# Interface substitutions in a nanobody designed against an Actinophytocola anti-sigma factor antagonist

The target was an anti-sigma factor antagonist from Actinophytocola.

Target sequence: MSSEAFQEDSPGPRGFSVDVEDHGETVVLNVVGEVDLVTAPVLEESITTVLARNPEMVVVDLTEVGFLASVGMSVLIGCNEQAGDDTRFRLVASGASTFRPMELTGVADVIQIFPTREQAMTED

Starting nanobody (VHH), numbered sequentially: QVQLVESGGGLVQAGGSLRLSCAASGYTIDDYTFGWFRQAPGKEREGVAAMLAKGSKTLYADSVKGRFTISRDKGKNTVYLQMDSLKPEDTATYYCAAFPPGSSASVYQQWGQGTQVTVSS

Co-folded model of the target and the binder:
Amino acid sequence: MSSEAFQEDSPGPRGFSVDVEDHGETVVLNVVGEVDLVTAPVLEESITTVLARNPEMVVVDLTEVGFLASVGMSVLIGCNEQAGDDTRFRLVASGASTFRPMELTGVADVIQIFPTREQAMTED
Amino acid sequence: QVQLVESGGGLVQAGGSLRLSCAASGYTIDDYTFGWFRQAPGKEREGVAAMLAKGSKTLYADSVKGRFTISRDKGKNTVYLQMDSLKPEDTATYYCAAFPPGSSASVYQQWGQGTQVTVSS
């Protein structure tokens, strides 16, 4: 029995989470699960709360996101607008569940997207 | 520890109605976002309805809009999903989920155990 079997013995499917990590003047939001009708507003609130702290940079790491609905992409666009010129707003995404839909819909033309967290945090 | 308990599922004929309940213990639900999800065997889980913090807004998947209504009971720390005009496609396990306010440093989804809804043709 694996450690994930104990997680799967708990009620319901694997959950959605946002973990806020402080990296000096950069804040990283590590998003896990699916971003859909129900969870997108939750993600939005987490991002907007972080932006209110006026960090130099916010990185939304979507590496562990298995599905990104159009409502989730709308949230990211709106949060990028809220960041404006005061805060650099960057995404980490590389796979078919996140980057590809953002590329096809034109989100990648509006928000900087990096394949890795390291690149998002170090590139100018 | 916070617990969510779904109830109200069952077997119903197409066109019928069910009301699902999600009872929360261990906290006041006013500031939480609540959601209902469903998952049929072999299918992806999908969000069905959401009620944002403080009851500020309700959202529905297109597949259920006009047929399902999410609500809460001010006195019972309970969230409901009224399901009308049920179709065989609505057959699934339904889960309630709760999300603490985003002002928290981290947000972790809380899940109930699920309740089965079966709609016969």
């Amino acid at each position: 029995m694996s450690s994930e079997a104990f997680q799967e013995d708990s009620p319901g499917p694997r959950g959605f989470s946002v973990d806020v990590e402080d990296h000096g003047e950069t804040v990283v939001l590590n998003v896990v699960g699916e971003v859909d009708l129900v969870t997108a507003p939750v993600l939005e609130e987490s991002i907007t709360t972080v932006l209110a702290r006026n960090p130099e940079m916010v990185v939304v790491d979507l590496t562990e996101v298995g599905f990104l609905a159009s409502v989730g992409m709308s949230v990211l666009i709106g949060c990028n607008e809220q960041a404006g010129d005061d805060t650099r707003f960057r995404l980490v995404a590389s796979g078919a569940s996140t980057f590809r839909p953002m590329e096809l819909t034109g989100v990648a033309d509006v928000i900087q997207i990096f394949p890795t967290r390291e690149q998002a945090m170090t590139e100018d | 520890q916070v617990q969510l308990v779904e109830s109200g599922g069952g077997l119903v004929q197409a066109g019928g109605s069910l009301r699902l309940s999600c009872a929360a213990s261990g906290y006041t639900i006013d500031d939480y976002t609540f959601g209902w999800f469903r998952q049929a065997p072999g299918k992806e889980r999908e969000g069905v309805a959401a009620m944002l913090a403080k009851g500020s807004k309700t959202l529905y998947a297109d597949s259920v809009k006009g047929r399902f209504t999410i609500s809460r009971d001010k006195g019972k720390n309970t969230v409901y999903l009224q399901m009308d005009s049920l179709k065989p496609e609505d057959t699934a396990t339904y889960y309630c989920a709760a999300f603490p306010p985003g002002s928290s440093a981290s947000v972790y989804q809380q899940w109930g155990q699920g309740t089965q809804v079966t709609v016969s043709s």

All structures and binding effects described here were predicted by computation, and none was measured experimentally.

## CDR3 and the patch around target Val38

The first candidate combined p.Thr33Val, p.Leu59Ile, p.Gly102His and p.Ala105Trp. In the starting binder, Thr33 lay against target Val42 and Leu59 against target Leu37, while the backbones of Gly102 and Ala105 hydrogen-bonded to target Glu45 and Val20, respectively. The candidate ranked far worse than the start, which remained the running best. No reliable binding arrangement was predicted. Two bulky rings may have crowded CDR3, but no single substitution could be blamed.

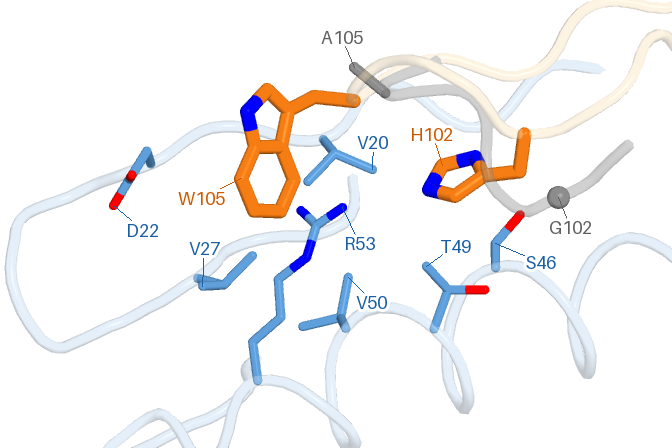
The p.Gly102His and p.Ala105Trp substitutions, with old side chains in gray, new ones in orange, and target residues including Val20, Ser46 and Thr49 in blue. Dashes in these pictures mark polar contacts in a single prediction; the description keeps to bonds found in a majority of the models.

In CDR2, p.Ala50Thr enlarged a residue that touched target Val38. The ranking was essentially unchanged, and alanine was retained. Thr50 met the same valine, suggesting that a small branched side chain fitted here without adding anything useful.

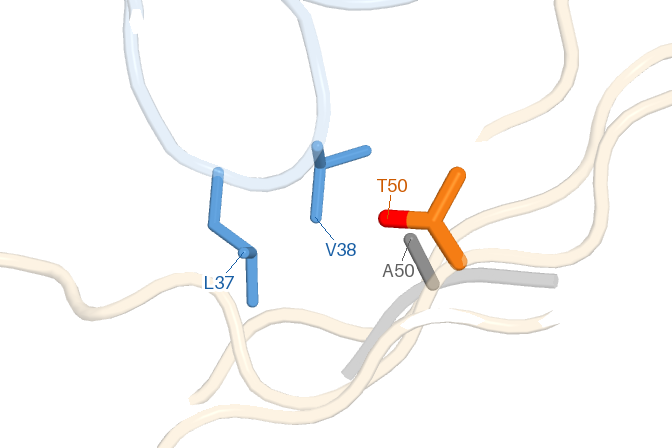
Binder p.Ala50Thr beside target Leu37 and Val38.

The substitution p.Pro101Thr replaced a CDR3 proline that only grazed target Glu45. The modelled interface improved greatly, and this candidate became the running best. Thr101 itself had no consistent target contact, but its neighbors rearranged. Binder Ala105 exchanged its backbone hydrogen bond with target Val20 for one with Ser46 and came against Thr49 on the same helix. Binder Val107 reached target Val42, while Ser106 lost its hydrogen bond to target Asp19. Removing proline's backbone constraint probably let the loop settle against the helix.

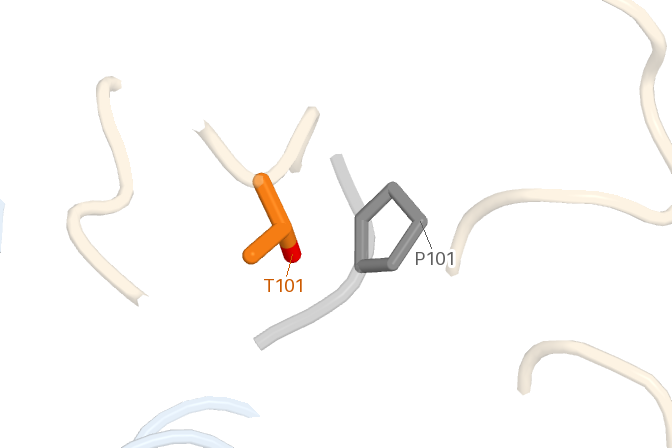
Binder p.Pro101Thr, with the old binder superimposed on the new pose and no target residue near enough to draw.

Next, p.Ala50Lys, p.Leu59Ile, p.Ala105Thr and p.Ser106Ile were introduced together. Binder Ala50 and Leu59 had touched target Val38 and Leu37, Ala105 had rested on target Ser46 and Thr49, and Ser106 had hydrogen-bonded to the target Val20 backbone. The combination was computed to be highly unfavorable and was dropped. The binder could not be placed with confidence. A long, charged lysine facing a nonpolar valine was one plausible cause, and added bulk at position 105 another.

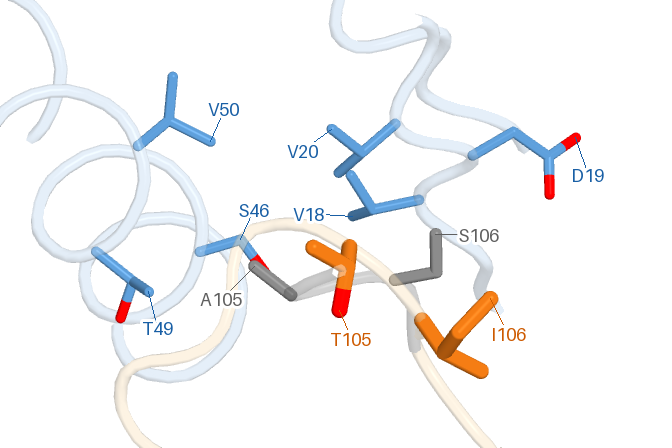
Binder p.Ala105Thr and p.Ser106Ile, overlaid on the earlier pose near target Asp19, Val20, Ser46 and Thr49.

Another candidate carried p.Ala50Arg, p.Leu59Lys, p.Phe99Tyr and p.Tyr108Trp. Binder Ala50 and Leu59 had covered target Val38 and Leu37, and Phe99 had nestled among target Phe16, Val38, Thr39 and Val42. Tyr108 had touched target Ser17 and hydrogen-bonded to Asp19. This candidate ranked far worse than the running best and yielded no dependable complex. Bringing two charges and a hydroxyl onto a largely nonpolar surface may have incurred a cost in shedding water.

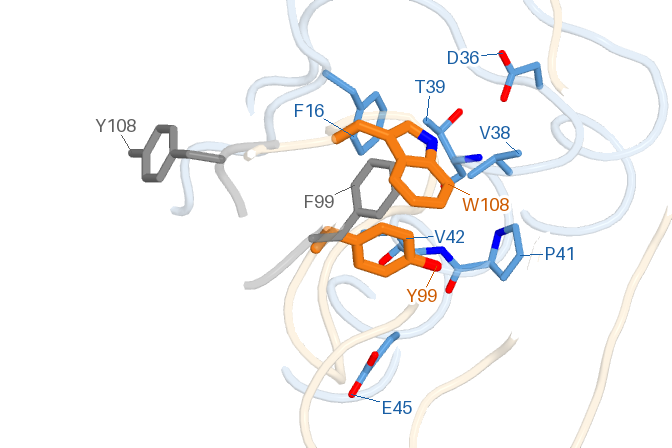
Binder p.Phe99Tyr and p.Tyr108Trp, overlaid on the earlier pose with target residues including Phe16, Val38, Thr39 and Val42.

## The helix at target Glu45 and the neighboring strand

With p.Ala105Gly, the binder lost a methyl group from a residue that lay against target Ser46 and Thr49. The candidate ranked better and became the running best. Gly105 kept the backbone hydrogen bond to target Ser46 while giving up the packing. Elsewhere, binder Thr101 gained contact with target Glu45, Val107 packed against target Val18, and framework Arg45 formed a salt bridge with target Glu34. Glycine's small size or flexibility apparently allowed the surrounding loop a closer fit.

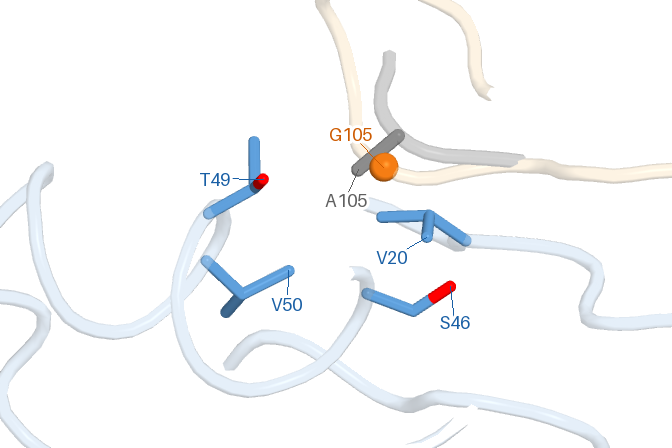
Binder p.Ala105Gly with target Val20, Ser46, Thr49 and Val50.

The CDR2 substitution p.Lys57Arg altered a residue with no persistent target partner. Its computed effect was about neutral, so lysine stayed. Arginine found no partner either, consistent with an exchange of like charges outside the contact surface.

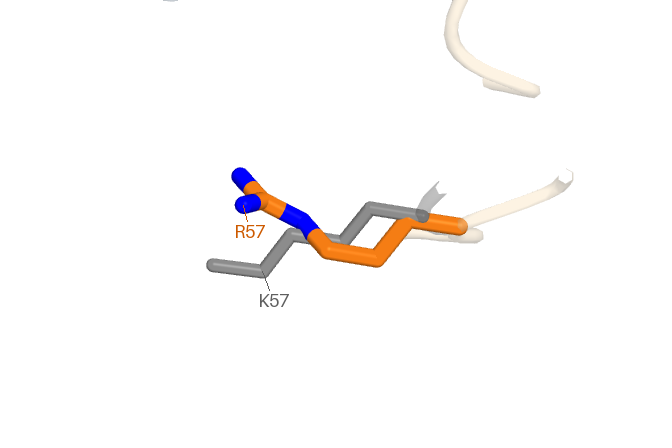
Binder p.Lys57Arg, with no target residue within drawing distance.

The following candidate joined p.Ala53Arg, p.Pro100Ile, p.Ser106Arg and p.Tyr108Thr. Binder Ala53 and Pro100 had lacked stable target contacts, Ser106 had bonded to the target Val20 backbone, and Tyr108 had engaged target Ser17 and Asp19. The modelled interface improved, and all four substitutions entered the running best.

Binder Arg53 now lay against target Glu45 in a salt bridge, and Arg106 formed another with target Asp19, whereas Ile100 and Thr108 had no regular partners. Binder Thr101 gained packing with target Ser46, and Val107 with target Phe16. In exchange, Phe99 left target Val38, and Gln109 and Trp111 each lost a hydrogen bond to the target backbone. Pairing arginines with acidic residues plausibly outweighed these losses, although the contributions were not separated.

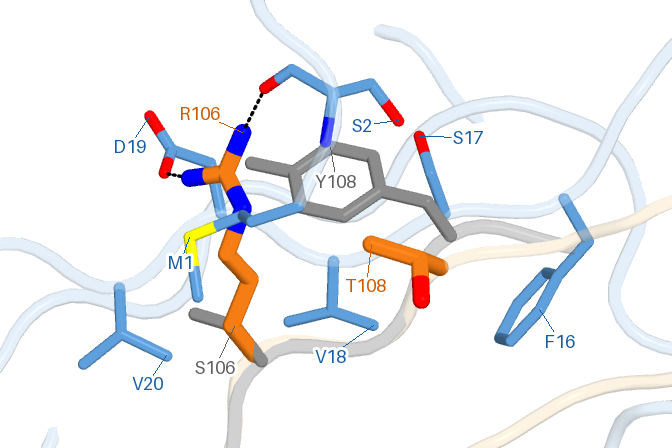
Binder p.Ser106Arg and p.Tyr108Thr beside the target segment from Phe16 to Val20.

The reversion p.Gly105Ala restored a methyl group where glycine had offered only a backbone hydrogen bond to target Ser46. It ranked far worse, and glycine was kept. Ala105 preserved that bond and touched target Ser46 and Thr49, and Phe99 regained target Val38. However, binder Thr101 lost its hydrogen bond to target Glu45 and its packing against Glu45 and Ser46. The methyl group seemed to act as a wedge, gaining local contact at the expense of the loop's fit.

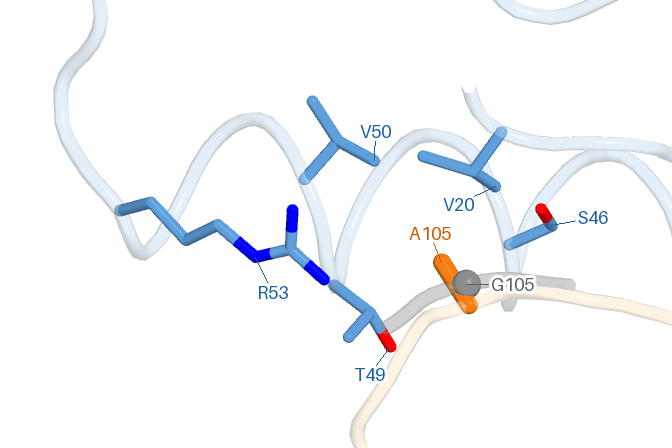
Binder p.Gly105Ala near target Val20, Ser46, Thr49 and Val50.

Within CDR3, p.Thr101Lys, p.Ser104Leu, p.Arg106Ile and p.Val107Trp were combined. Binder Thr101 had engaged target Glu45 and Ser46, Ser104 had skimmed target Val20 and the helix around Thr49, and Arg106 had paired with target Asp19. Val107 had sat among target Phe16, Ser17, Val18 and Val42, sharing a backbone hydrogen bond with Val18. The modelled interface deteriorated severely, and the set was discarded. No trustworthy placement emerged. Tryptophan may have been too large for the valine's site, with the replacement of polar contacts adding to the cost.

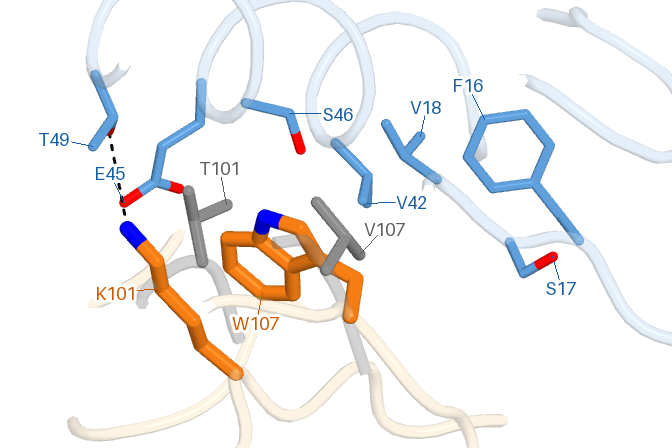
Binder p.Val107Trp and p.Thr101Lys with target residues including Phe16, Val18, Val42 and Glu45.

A further candidate contained p.Gly35Ala, p.Arg53Tyr, p.Thr101Pro and p.Gly105Thr. Binder Gly35 had been marginally in touch with target Val38, Arg53 and Thr101 had held target Glu45, and Gly105 had bonded to target Ser46. This was computed to be strongly unfavorable relative to the running best. The pose was too uncertain to assign contacts, but the lost charge, restored proline and added bulk could each have disturbed the fit to the helix.

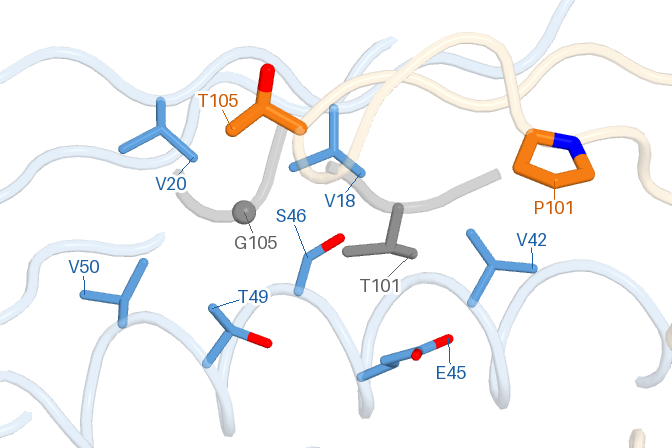
Binder p.Gly105Thr and p.Thr101Pro near target Val42, Glu45, Ser46 and Thr49.

The substitution p.Thr108Ser trimmed a CDR3 residue that had no lasting target contact. The candidate ranked about level with the running best and was not adopted. Ser108 was likewise unengaged, suggesting that the methyl group mattered little. A hydrogen bond from binder Arg45 to the target Arg14 backbone disappeared without evident cost.

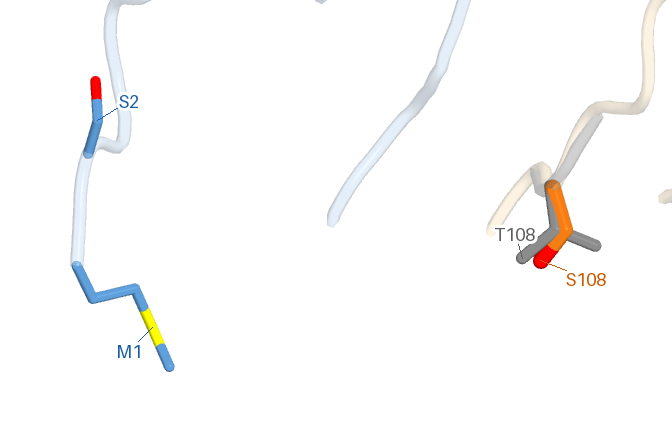
Binder p.Thr108Ser with target Met1 and Ser2.

## The nonpolar surface from target Leu37 to Val42 and the adjoining helix

The substitutions p.Leu52Ala, p.Phe99Ile, p.Gly102Ser and p.Ser103Asn were made together. Binder Leu52 had covered target Pro41, Phe99 had contacted target Phe16, Thr39 and Val42, and the other two had brushed target Thr49. The candidate ranked far worse and was set aside. Ala52 no longer reached the target consistently, Ile99 retained only target Val42, and binder Arg53 lost its packing against target Glu45. Ser102 and Asn103 remained peripheral, so reduced nonpolar coverage at positions 52 and 99 was the likelier cause.

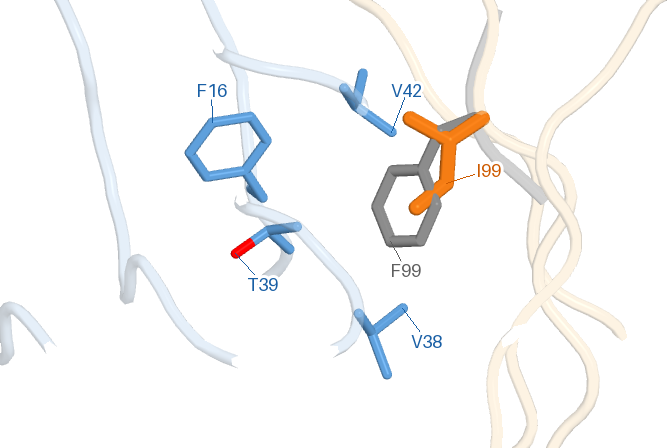
Binder p.Phe99Ile among target Phe16, Val38, Thr39 and Val42.

In CDR2, p.Leu59Phe put an aromatic ring in place of the leucine resting on target Leu37. The modelled interface deteriorated, and leucine was retained. Phe59 lay against target Pro41 instead. Because binder Leu52 already covered that proline, the new contact may have been poor compensation for leaving target Leu37.

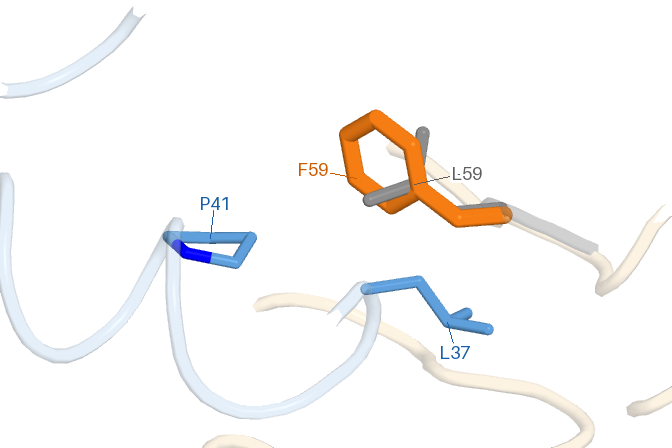
Binder p.Leu59Phe with target Leu37 and Pro41.

The next combination comprised p.Arg53Gln, p.Gly102Ser, p.Ser104Thr and p.Gly105Met. Binder Arg53 had formed a salt bridge with target Glu45, Gly102 and Ser104 had lightly touched the region around target Thr49, and Gly105 had bonded to target Ser46. It was computed to be very unfavorable, leaving the running best unchanged. The binder shifted, with Met105 against target Val20 and Thr49, Gln53 scarcely reaching target Glu45, and Ser102 and Thr104 making little or no contact. Despite new packing elsewhere, binder Thr101 lost its hold on target Glu45. Bulk at position 105 and the missing charge probably loosened the fit to the helix.

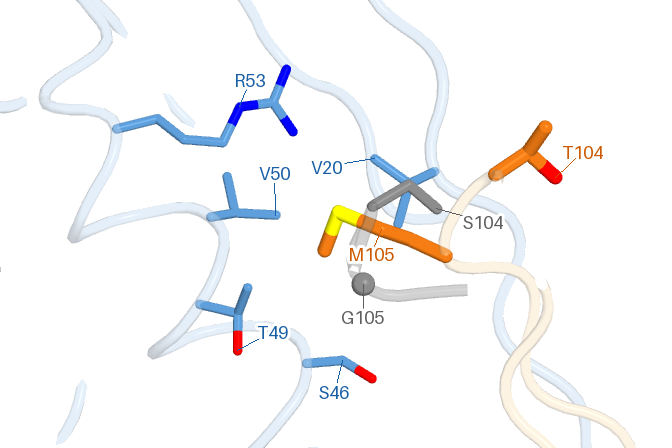
Binder p.Gly105Met and p.Ser104Thr near target Val20, Ser46, Thr49 and Val50.

## CDR3 along target Gly15 to Val20

The substitution p.Gln109Asn shortened a side chain that touched target Gly15 and Phe16 and hydrogen-bonded to the Phe16 backbone. There was no appreciable change in rank, and glutamine stayed. Asn109 lost the packing against target Phe16 but kept both the Gly15 contact and the hydrogen bond, suggesting that either amide could serve.

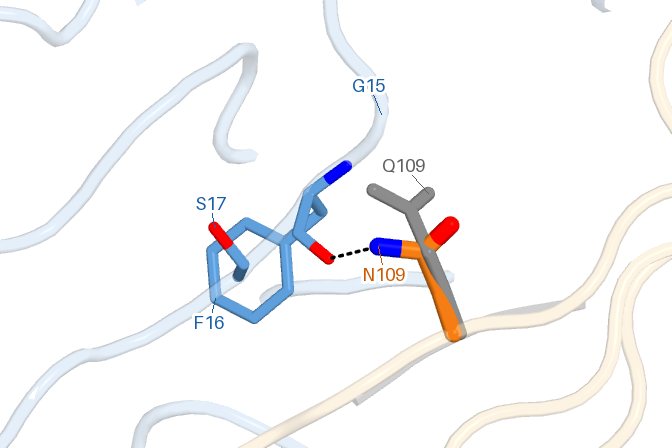
Binder p.Gln109Asn beside target Gly15, Phe16 and Ser17.

With p.Arg106Lys, the binder's salt-bridge partner for target Asp19 was exchanged for another basic residue. The result was computed to be roughly neutral, and arginine was kept. Lys106 made only glancing contact with target Val18, Asp19 and Val20. The defined salt bridge therefore appeared dispensable, although a nearby positive charge may still have helped.

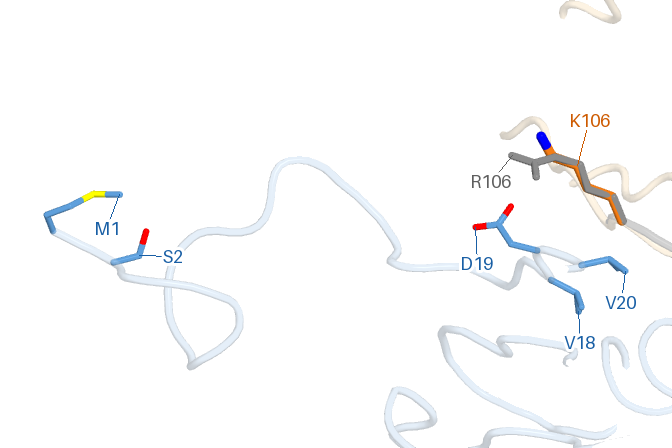
Binder p.Arg106Lys with target residues including Val18, Asp19 and Val20.

One candidate brought together p.Leu59Gln, p.Phe99Leu, p.Gly105Trp and p.Val107Met. Binder Leu59 had touched target Leu37, and Phe99 and Val107 had shared target Phe16 and Val42. The backbones of Gly105 and Val107 had bonded to target Ser46 and Val18, respectively. The modelled interface deteriorated sharply, and none of the substitutions was retained.

In a displaced pose, Trp105 took over the backbone pairing with target Val18, and Met107 paired with target Phe16. Leu99 met target Val38 and Thr39, Gln59 made only faint contacts, and binder Thr33 moved from target Val42 to Val38. The loop had apparently slipped along the strand, perhaps to accommodate the tryptophan.

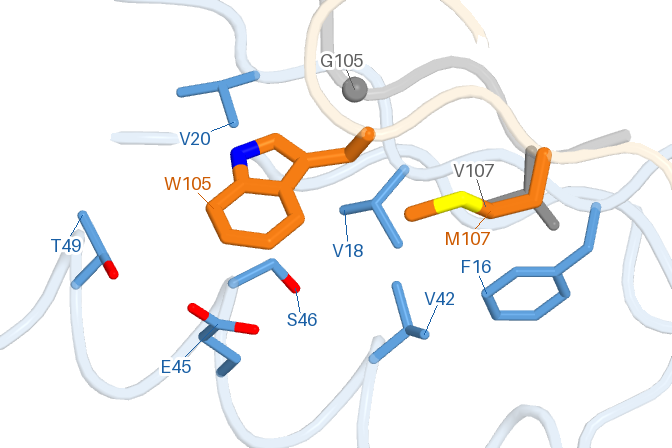
Binder p.Gly105Trp and p.Val107Met, with the old binder superimposed on the new pose near target Phe16, Val18, Val42 and Ser46.

## The interface as a whole

The best design overall carried p.Ala53Arg, p.Pro100Ile, p.Pro101Thr, p.Ala105Gly, p.Ser106Arg and p.Tyr108Thr. It ranked far better than the start, and its interface was predicted with confidence.

Final nanobody sequence: QVQLVESGGGLVQAGGSLRLSCAASGYTIDDYTFGWFRQAPGKEREGVAAMLRKGSKTLYADSVKGRFTISRDKGKNTVYLQMDSLKPEDTATYYCAAFITGSSGRVTQQWGQGTQVTVSS

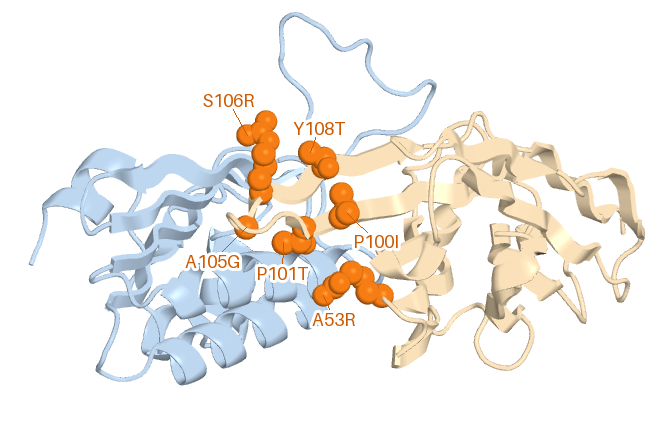
The whole final complex, with the target in pale blue, the binder in pale orange and side chains that differ from the start as orange spheres.

The predictions favored a CDR3 fitted closely to both the target's helix and its neighboring strand. The clearest preferences, each isolated by a single substitution, were threonine over proline at binder position 101 and glycine over alanine at 105. Along the strand, binder Val107 supplied compact packing and backbone pairing, while position 109 accepted either amide.

The favored designs also kept nonpolar coverage of the target from Leu37 to Val42, through binder Thr33, Phe37, Leu52, Leu59, Phe99 and a small residue at 50. Basic residues at binder positions 53 and 106, facing target Glu45 and Asp19, were favored as part of a group, and lysine served about as well as arginine at 106. Conservative changes at 57 and 108 made little difference.

The predictions argued against proline at binder position 101, anything larger than glycine at 105, and phenylalanine at 59. With less certainty, because they appeared only in combinations, they also disfavored positive charges at 50 and 59, smaller side chains at 52 and 99, and larger ones at 107.